# Nanobody substitutions against elongation factor Ts

The target is elongation factor Ts from Candidatus Giovannonibacteria, possibly a single domain of it.

Target sequence: MTVSADSVKRLRELTGASVALCKKALEEAEGDTDKAIALLQKSSEAVALKKAERKTGAGVIDSYIHVNRRVGVLLELRCETDFVAKNAEFQALAHDLALHIAGMAPEDVIALMAQPYVKDPSTSIEELIKRAIGRFGEKIEVARFTRYEV

Starting nanobody, numbered sequentially rather than by an antibody scheme: QVQLVESGGGVVQPGRSLRLSCAASGSIFRIYAMGWYRQAPGKQRELVASILVPLDIINYADSVKGRFTISRDNSKNTMYLQMNSLKPEDTAVYYCYAIATTSPGASPSDAEAYWGQGTQVTVSS

The two are predicted to dock like this:
Amino acid sequence: MTVSADSVKRLRELTGASVALCKKALEEAEGDTDKAIALLQKSSEAVALKKAERKTGAGVIDSYIHVNRRVGVLLELRCETDFVAKNAEFQALAHDLALHIAGMAPEDVIALMAQPYVKDPSTSIEELIKRAIGRFGEKIEVARFTRYEV
Amino acid sequence: QVQLVESGGGVVQPGRSLRLSCAASGSIFRIYAMGWYRQAPGKQRELVASILVPLDIINYADSVKGRFTISRDNSKNTMYLQMNSLKPEDTAVYYCYAIATTSPGASPSDAEAYWGQGTQVTVSS
């Protein structure tokens, strides 16, 4: 038990992963933060693969209309249960994605997933979603969006 | 091929102001976003402010909201960070970034991230 509380807090702030996952990753990495980050990325990807076969029976619709009224986005972000759909962090993710779409104008969901996230360009949108799947423990997907511009 | 150059850092007393600049140059077709990160000694890099360029959608970290202002000069591919009421906790290397495409006719899906080398801001008495 050589993992410090400060190290776990720092890693959680960097990655958004649960306290348990951050502690496990730091223990496996023998306190090396860069190795722990890589382990968490791999773990988040593995959790996302396991969830990919699930059905998403819940979710939110969110929108963004830019102040100039010439750009608008409608986004459907889905999850498995209403507990996650009602969660404030899930709803904030949906709004952040709507804002990202407004500014980055991806052609479709495939293009969206490959884009660097405007608030953290070291992370793709796909990686952002995989981290959310890991945090919430449910399949999460962008089902569809539309963007209008006049 | 895209280069970002920060300037305007320095040493100032608490309560003073600094204005950082980030100039983007090179083979730029379109810029979609620009922003600032900072990294203090012994800490991880954190977002300070970002701007989605086509719509000027701006986001600030809570720790700087109300004190820092991000802006752009559209004609020069230059972004600014006005830092007012500086505190010792603002001491860090400040990095700019941009998300941009470099080929004419490239779609937003081809945009990539580019980073500057950083400029030091030190706030001490």

All structures and binding outcomes here are computational estimates, and none has been measured.

## L55T

The L55T mutation is predicted to compromise affinity severely. In the starting design, CDR2 residue L55 packs against the target's H66, V71 and A102, and its backbone hydrogen-bonds to H66. The mutant has no reliable pose. Threonine is shorter, polar and branched next to the backbone, so it probably cannot cover this largely nonpolar patch as leucine does. The starting design remains the current lead.

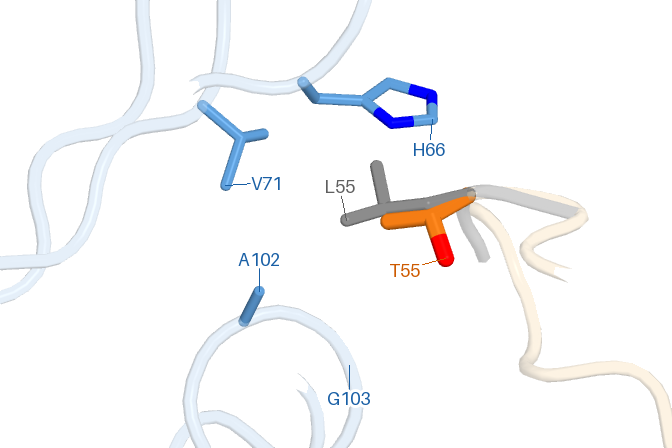
L55T laid onto the earlier pose near target H66, V71, A102 and G103, with the old side chain gray, the new one orange and target residues blue. Each close-up shows one of several predicted models, with close polar atoms joined by dashes; the description keeps to bonds found in a majority of the models.

## S109M

It seems from the model that S109M, placed in the current lead, is inconsequential for binding. In CDR3, S109 only grazes the target's E107, A111 and Q115, whereas methionine settles against A111. A small contact at the rim may be too exposed to matter, and the substitution is not kept.

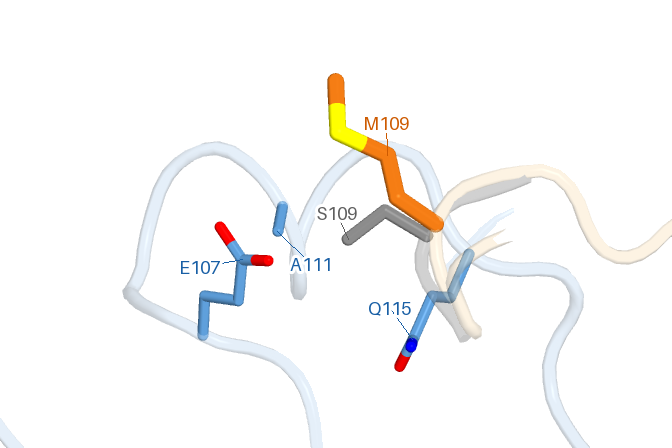
S109M beside target E107, A111 and Q115.

## I57Y + I99V + S107L

With I57Y + I99V + S107L, predicted affinity stays about where it is. In CDR2, I57 touches target Y64 and L99, while tyrosine keeps only L99. In CDR3, I99 packs on target M104, P116, V118 and P121, and the shorter valine gives up V118. Also in CDR3, leucine at 107 rests on target E107, which serine hardly reaches.

The binder's L52 and L55 additionally pick up target L99 and G103, respectively. Gains and losses may cancel, but the individual effects cannot be separated. None is carried forward.

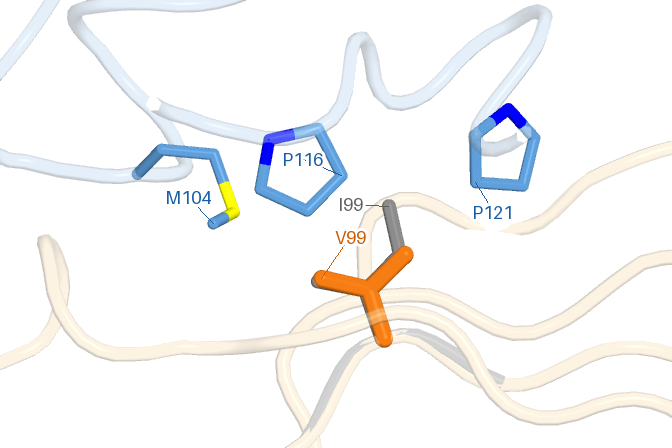
I99V near target M104, P116 and P121, with the old binder laid onto the new pose.

## S50R

What S50R is expected to do to binding is weaken it sharply. S50 in CDR2 makes only glancing contact with target V118 and K119, and the arginine mutant yields no dependable pose. A long, positive side chain next to a lysine suggests charge repulsion, perhaps with crowding. The serine stays.

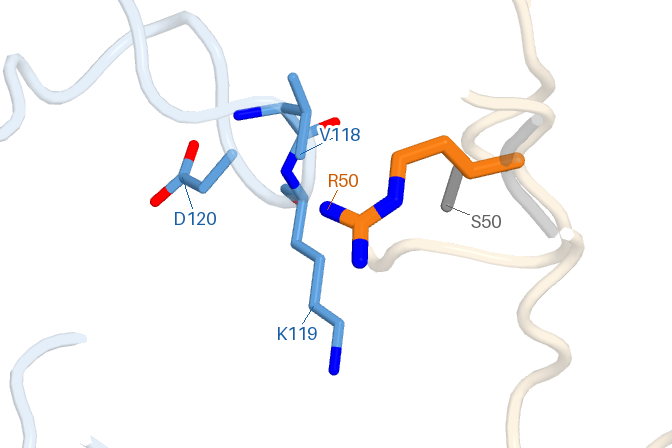
S50R laid onto the earlier pose near target V118, K119 and D120.

## L55Y

The L55Y mutation plainly lowers predicted affinity and is dropped. Leucine's packing on target H66, V71 and A102 and its backbone hydrogen bond give way to an uncertain pose. With both the smaller threonine and the larger tyrosine faring worse, this site appears to prefer a medium-sized aliphatic group.

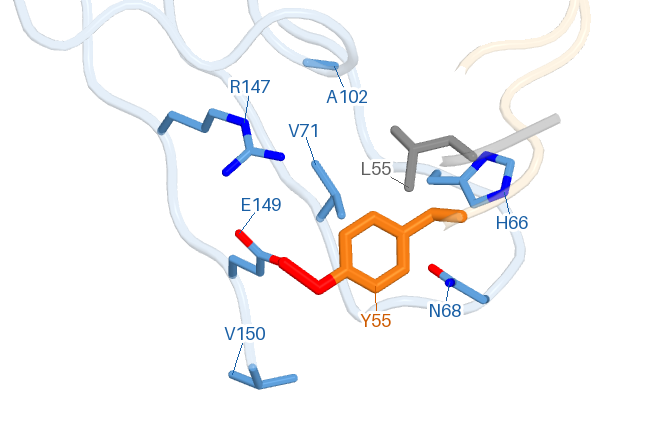
L55Y with target H66, N68, V71, A102 and R147 among the surrounding residues.

## Y32F + S50D + L55Y

In the current lead, Y32F + S50D + L55Y looks highly unfavorable to modelled binding. Y32 in CDR1 normally lies against target M104, S50 sits beside target V118 and K119, and L55 covers the patch at target H66. The mutant cannot be placed with confidence.

L55Y is already unfavorable alone. The drop is larger here, so removing the hydroxyl at 32 or putting a carboxylate near the nonpolar V118 may add a cost, but neither is isolated. The current lead is unchanged.

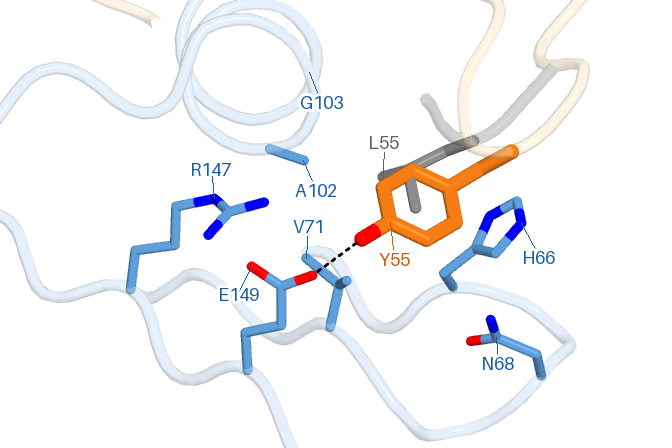
The L55Y substitution of this mutant near target H66, V71, A102 and G103.

## I99Y

In the event of I99Y, affinity is expected to fall steeply. The binder's I99 nestles among target M104, P116, V118 and P121, and tyrosine leaves no trustworthy pose. Valine was tolerated here in a combination, so the likely trouble is fitting a large ring and its hydroxyl into a compact nonpolar space. Isoleucine is retained.

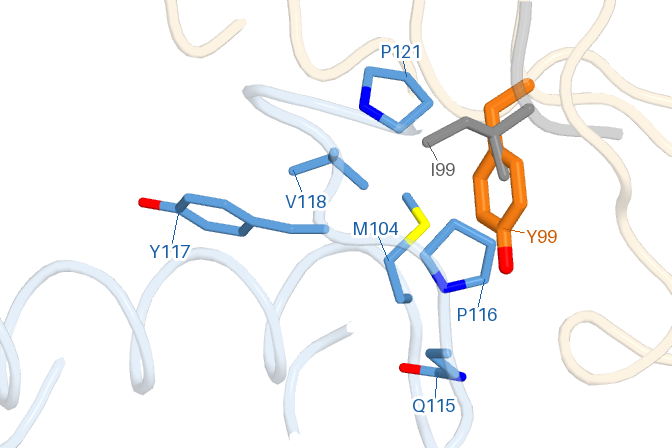
I99Y among target M104, P116, V118 and P121.

## A33R

What A33R does to predicted binding is weaken it greatly. A33 in CDR1 sets its methyl group against target V118, while the arginine mutant finds no convincing pose. A spot that suits alanine probably offers neither room for arginine nor compensation for burying its charge. The mutant is discarded.

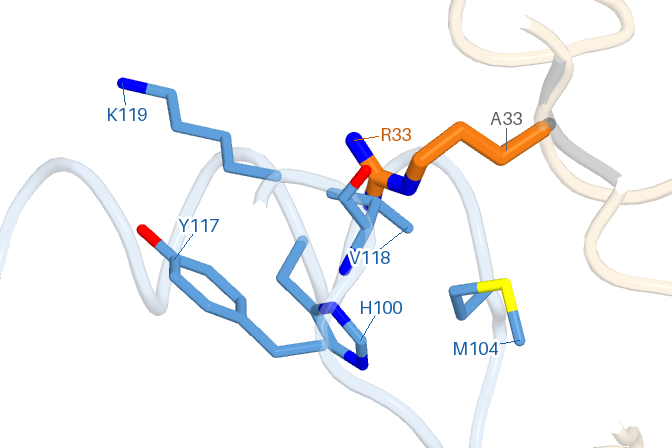
A33R laid onto the earlier pose near target H100, M104, V118 and K119.

## L52F

The L52F mutation is predicted to boost affinity. L52 in CDR2 packs on target G103 and V118, and phenylalanine keeps both while reaching H100 and M104. Glycine has no side chain, so the target helix plausibly offers a flat spot for the ring.

The neighboring binder residues adjust. P54 gains target G103, L55 trades target V71 for L99 and G103, and I57 loses target Y64. This mutant becomes the current lead.

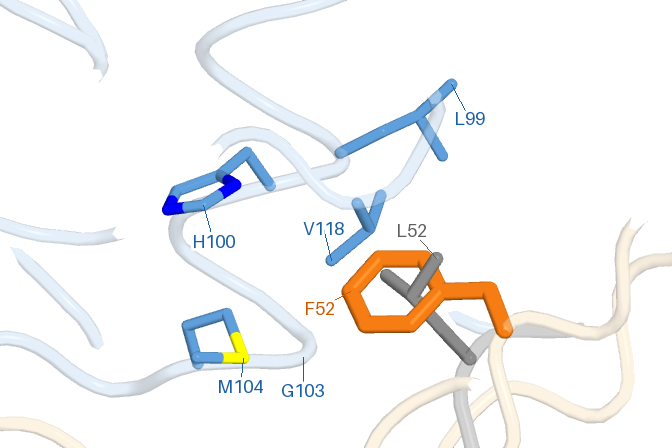
L52F with target L99, H100, G103, M104 and V118.

## P108M

Placed in the current lead, P108M appears strongly unfavorable to predicted binding. In this design, CDR3 residue P108 rests on target M104, and the methionine mutant has no reliable pose. Proline may be holding the loop in shape, or the longer side chain may lack room now that the binder's F52 also touches M104. The contacts do not settle it, and the lead keeps its proline.

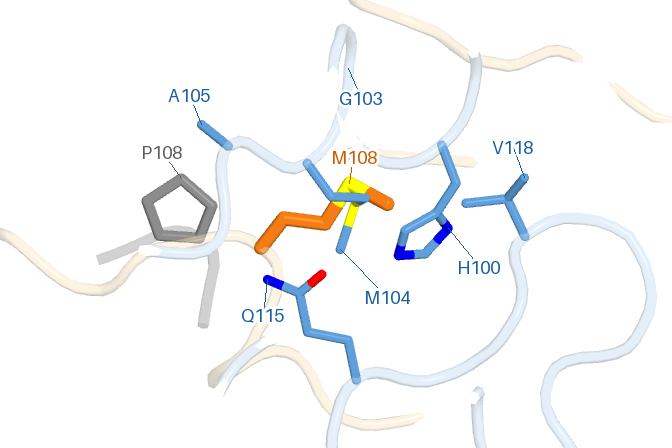
P108M laid onto the earlier pose near target H100, M104, Q115 and V118.

## N59D

With N59D, affinity is expected to increase. In the current lead, CDR2 residue N59 scarcely reaches target K119. Aspartate packs against that lysine and forms a salt bridge, adding a complementary charge with almost no change in size. That seems to outweigh the loss of a hydrogen bond from framework Y37 to target D120. The current lead now carries L52F + N59D.

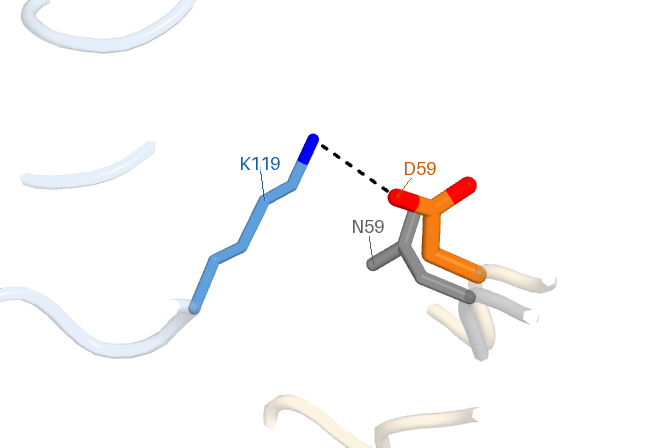
N59D beside target K119.

## S50N + L55K + S107T

What S50N + L55K + S107T does to modelled binding is weaken it drastically. Beforehand, the binder's S50 and S107 only brush target K119 and E107, respectively. Its L55 packs on target Y64, H66, A102 and G103, with the backbone hydrogen bond to H66 intact.

No dependable pose emerges for the mutant. A charged lysine in leucine's place is the natural suspect, given the other results at 55, though the accompanying substitutions could contribute. All three are dropped.

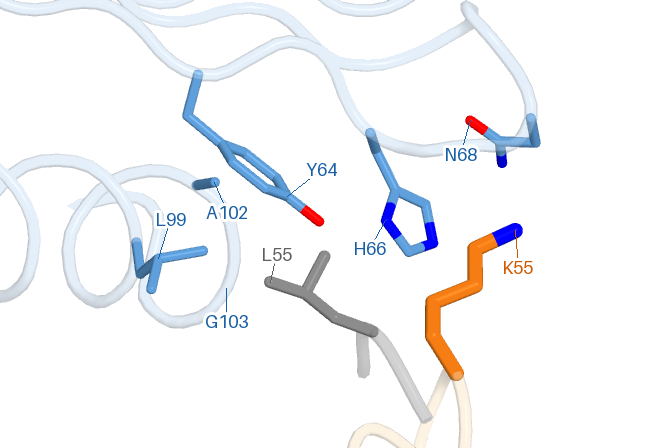
L55K laid onto the earlier pose near target Y64, H66, A102 and G103.

## S50Y + F52L + I58T

The S50Y + F52L + I58T combination raises predicted affinity. All three sit in CDR2. Where S50 hardly touches target K119, tyrosine packs on both V118 and K119. Returning to leucine at 52 gives up target H100 and M104 but keeps G103 and V118. Position 58 makes no steady target contact as either residue.

Nearby, the binder's L55 regains target V71 while losing Y64 and A102, which I57 takes over, and P54 leaves target G103. A ring lying along valine and the lysine's hydrocarbon stem is an appealing explanation, and unlike arginine it brings no positive charge. Still, no mutant isolates it. The whole set enters the current lead.

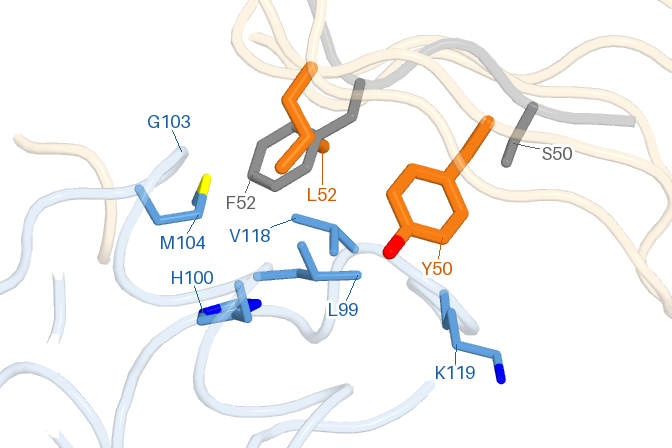
F52L and S50Y near target H100, G103, M104, V118 and K119.

## Y32R + Y50S + I99V

It seems that Y32R + Y50S + I99V is very unfavorable to computed binding in the current lead. R32 still touches target M104, but replaces an aromatic ring with a charged chain. S50 loses tyrosine's packing on target V118 and K119, barely reaching the valine. V99 keeps target P121 and exchanges V118 for P116.

The binder's S109 also loses a hydrogen bond to the backbone of target A111. D59 regains its salt bridge to target K119, absent in the current lead, without rescuing the mutant. Thinner coverage of V118 may explain much of the loss, although the blame cannot be divided. The current lead stands.

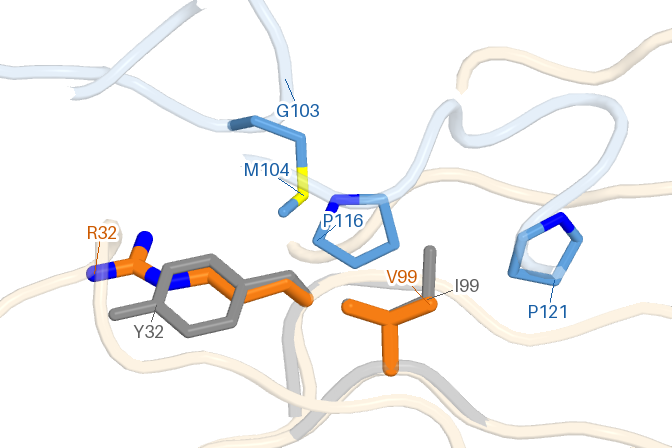
I99V and Y32R near target G103, M104, P116 and P121, with the old binder laid onto the new pose.

## P108M

In the event of P108M on this lead, affinity is predicted to increase. Here the binder's P108 only skims target M104, Q115 and P116, and methionine packs on all of them. The binder's L52 gains target M104, while S109 loses its hydrogen bond to the backbone of target A111.

The same substitution was strongly unfavorable earlier, when the binder had F52 and its proline already rested on M104. Leucine at 52 may leave space that methionine can fill, but positions 50, 58 and 59 also differ between those backgrounds. This time it is kept.

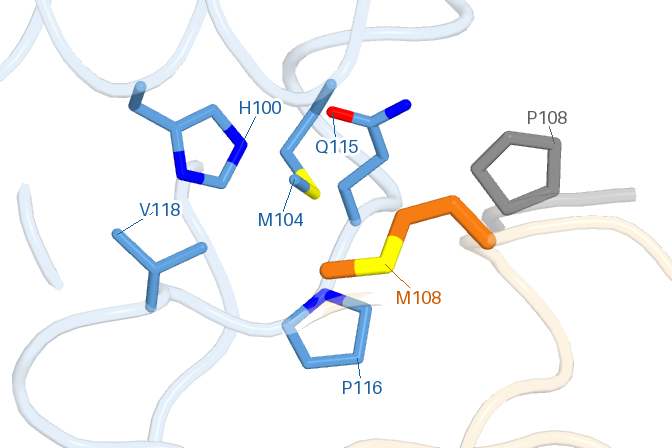
P108M with target H100, M104, Q115, P116 and V118.

## The resulting design

The best design carries S50Y + I58T + N59D + P108M. It has a confidently modelled interface and far better predicted binding than the start.

Final sequence: QVQLVESGGGVVQPGRSLRLSCAASGSIFRIYAMGWYRQAPGKQRELVAYILVPLDITDYADSVKGRFTISRDNSKNTMYLQMNSLKPEDTAVYYCYAIATTSPGASMSDAEAYWGQGTQVTVSS

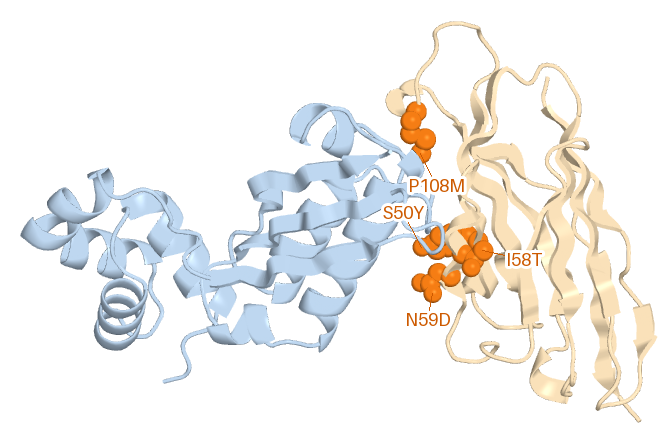
The whole final complex, with the target pale blue, the binder pale orange and side chains that differ from the start as orange spheres.

## What this target wants from a binder

The predictions favor close nonpolar packing on the target's P116 to P121 loop and the helix around G103 and M104. Target V118 is central, covered by the binder's Y50, L52 and I99, while Y32, L52 and M108 gather on target M104. Framework Y37 and CDR3 Y97 hydrogen-bond to the backbones of target K119 and V118, respectively. Toward target H66, they favor leucine at 55, with I57 alongside.

Aspartate at 59 is favored when introduced, but its salt bridge is missing from the final model, where it touches target L99 and lies near the like-charged D96. Extra bulk at 52 and 108 appears to depend on context: phenylalanine and methionine each improve predicted binding in some background, yet fare badly together in the one mutant that has both.

The predictions argue against arginine at 33 or 50, tyrosine at 99, and threonine, tyrosine or probably lysine at 55. They also show little return from added packing at the rim, as at 109.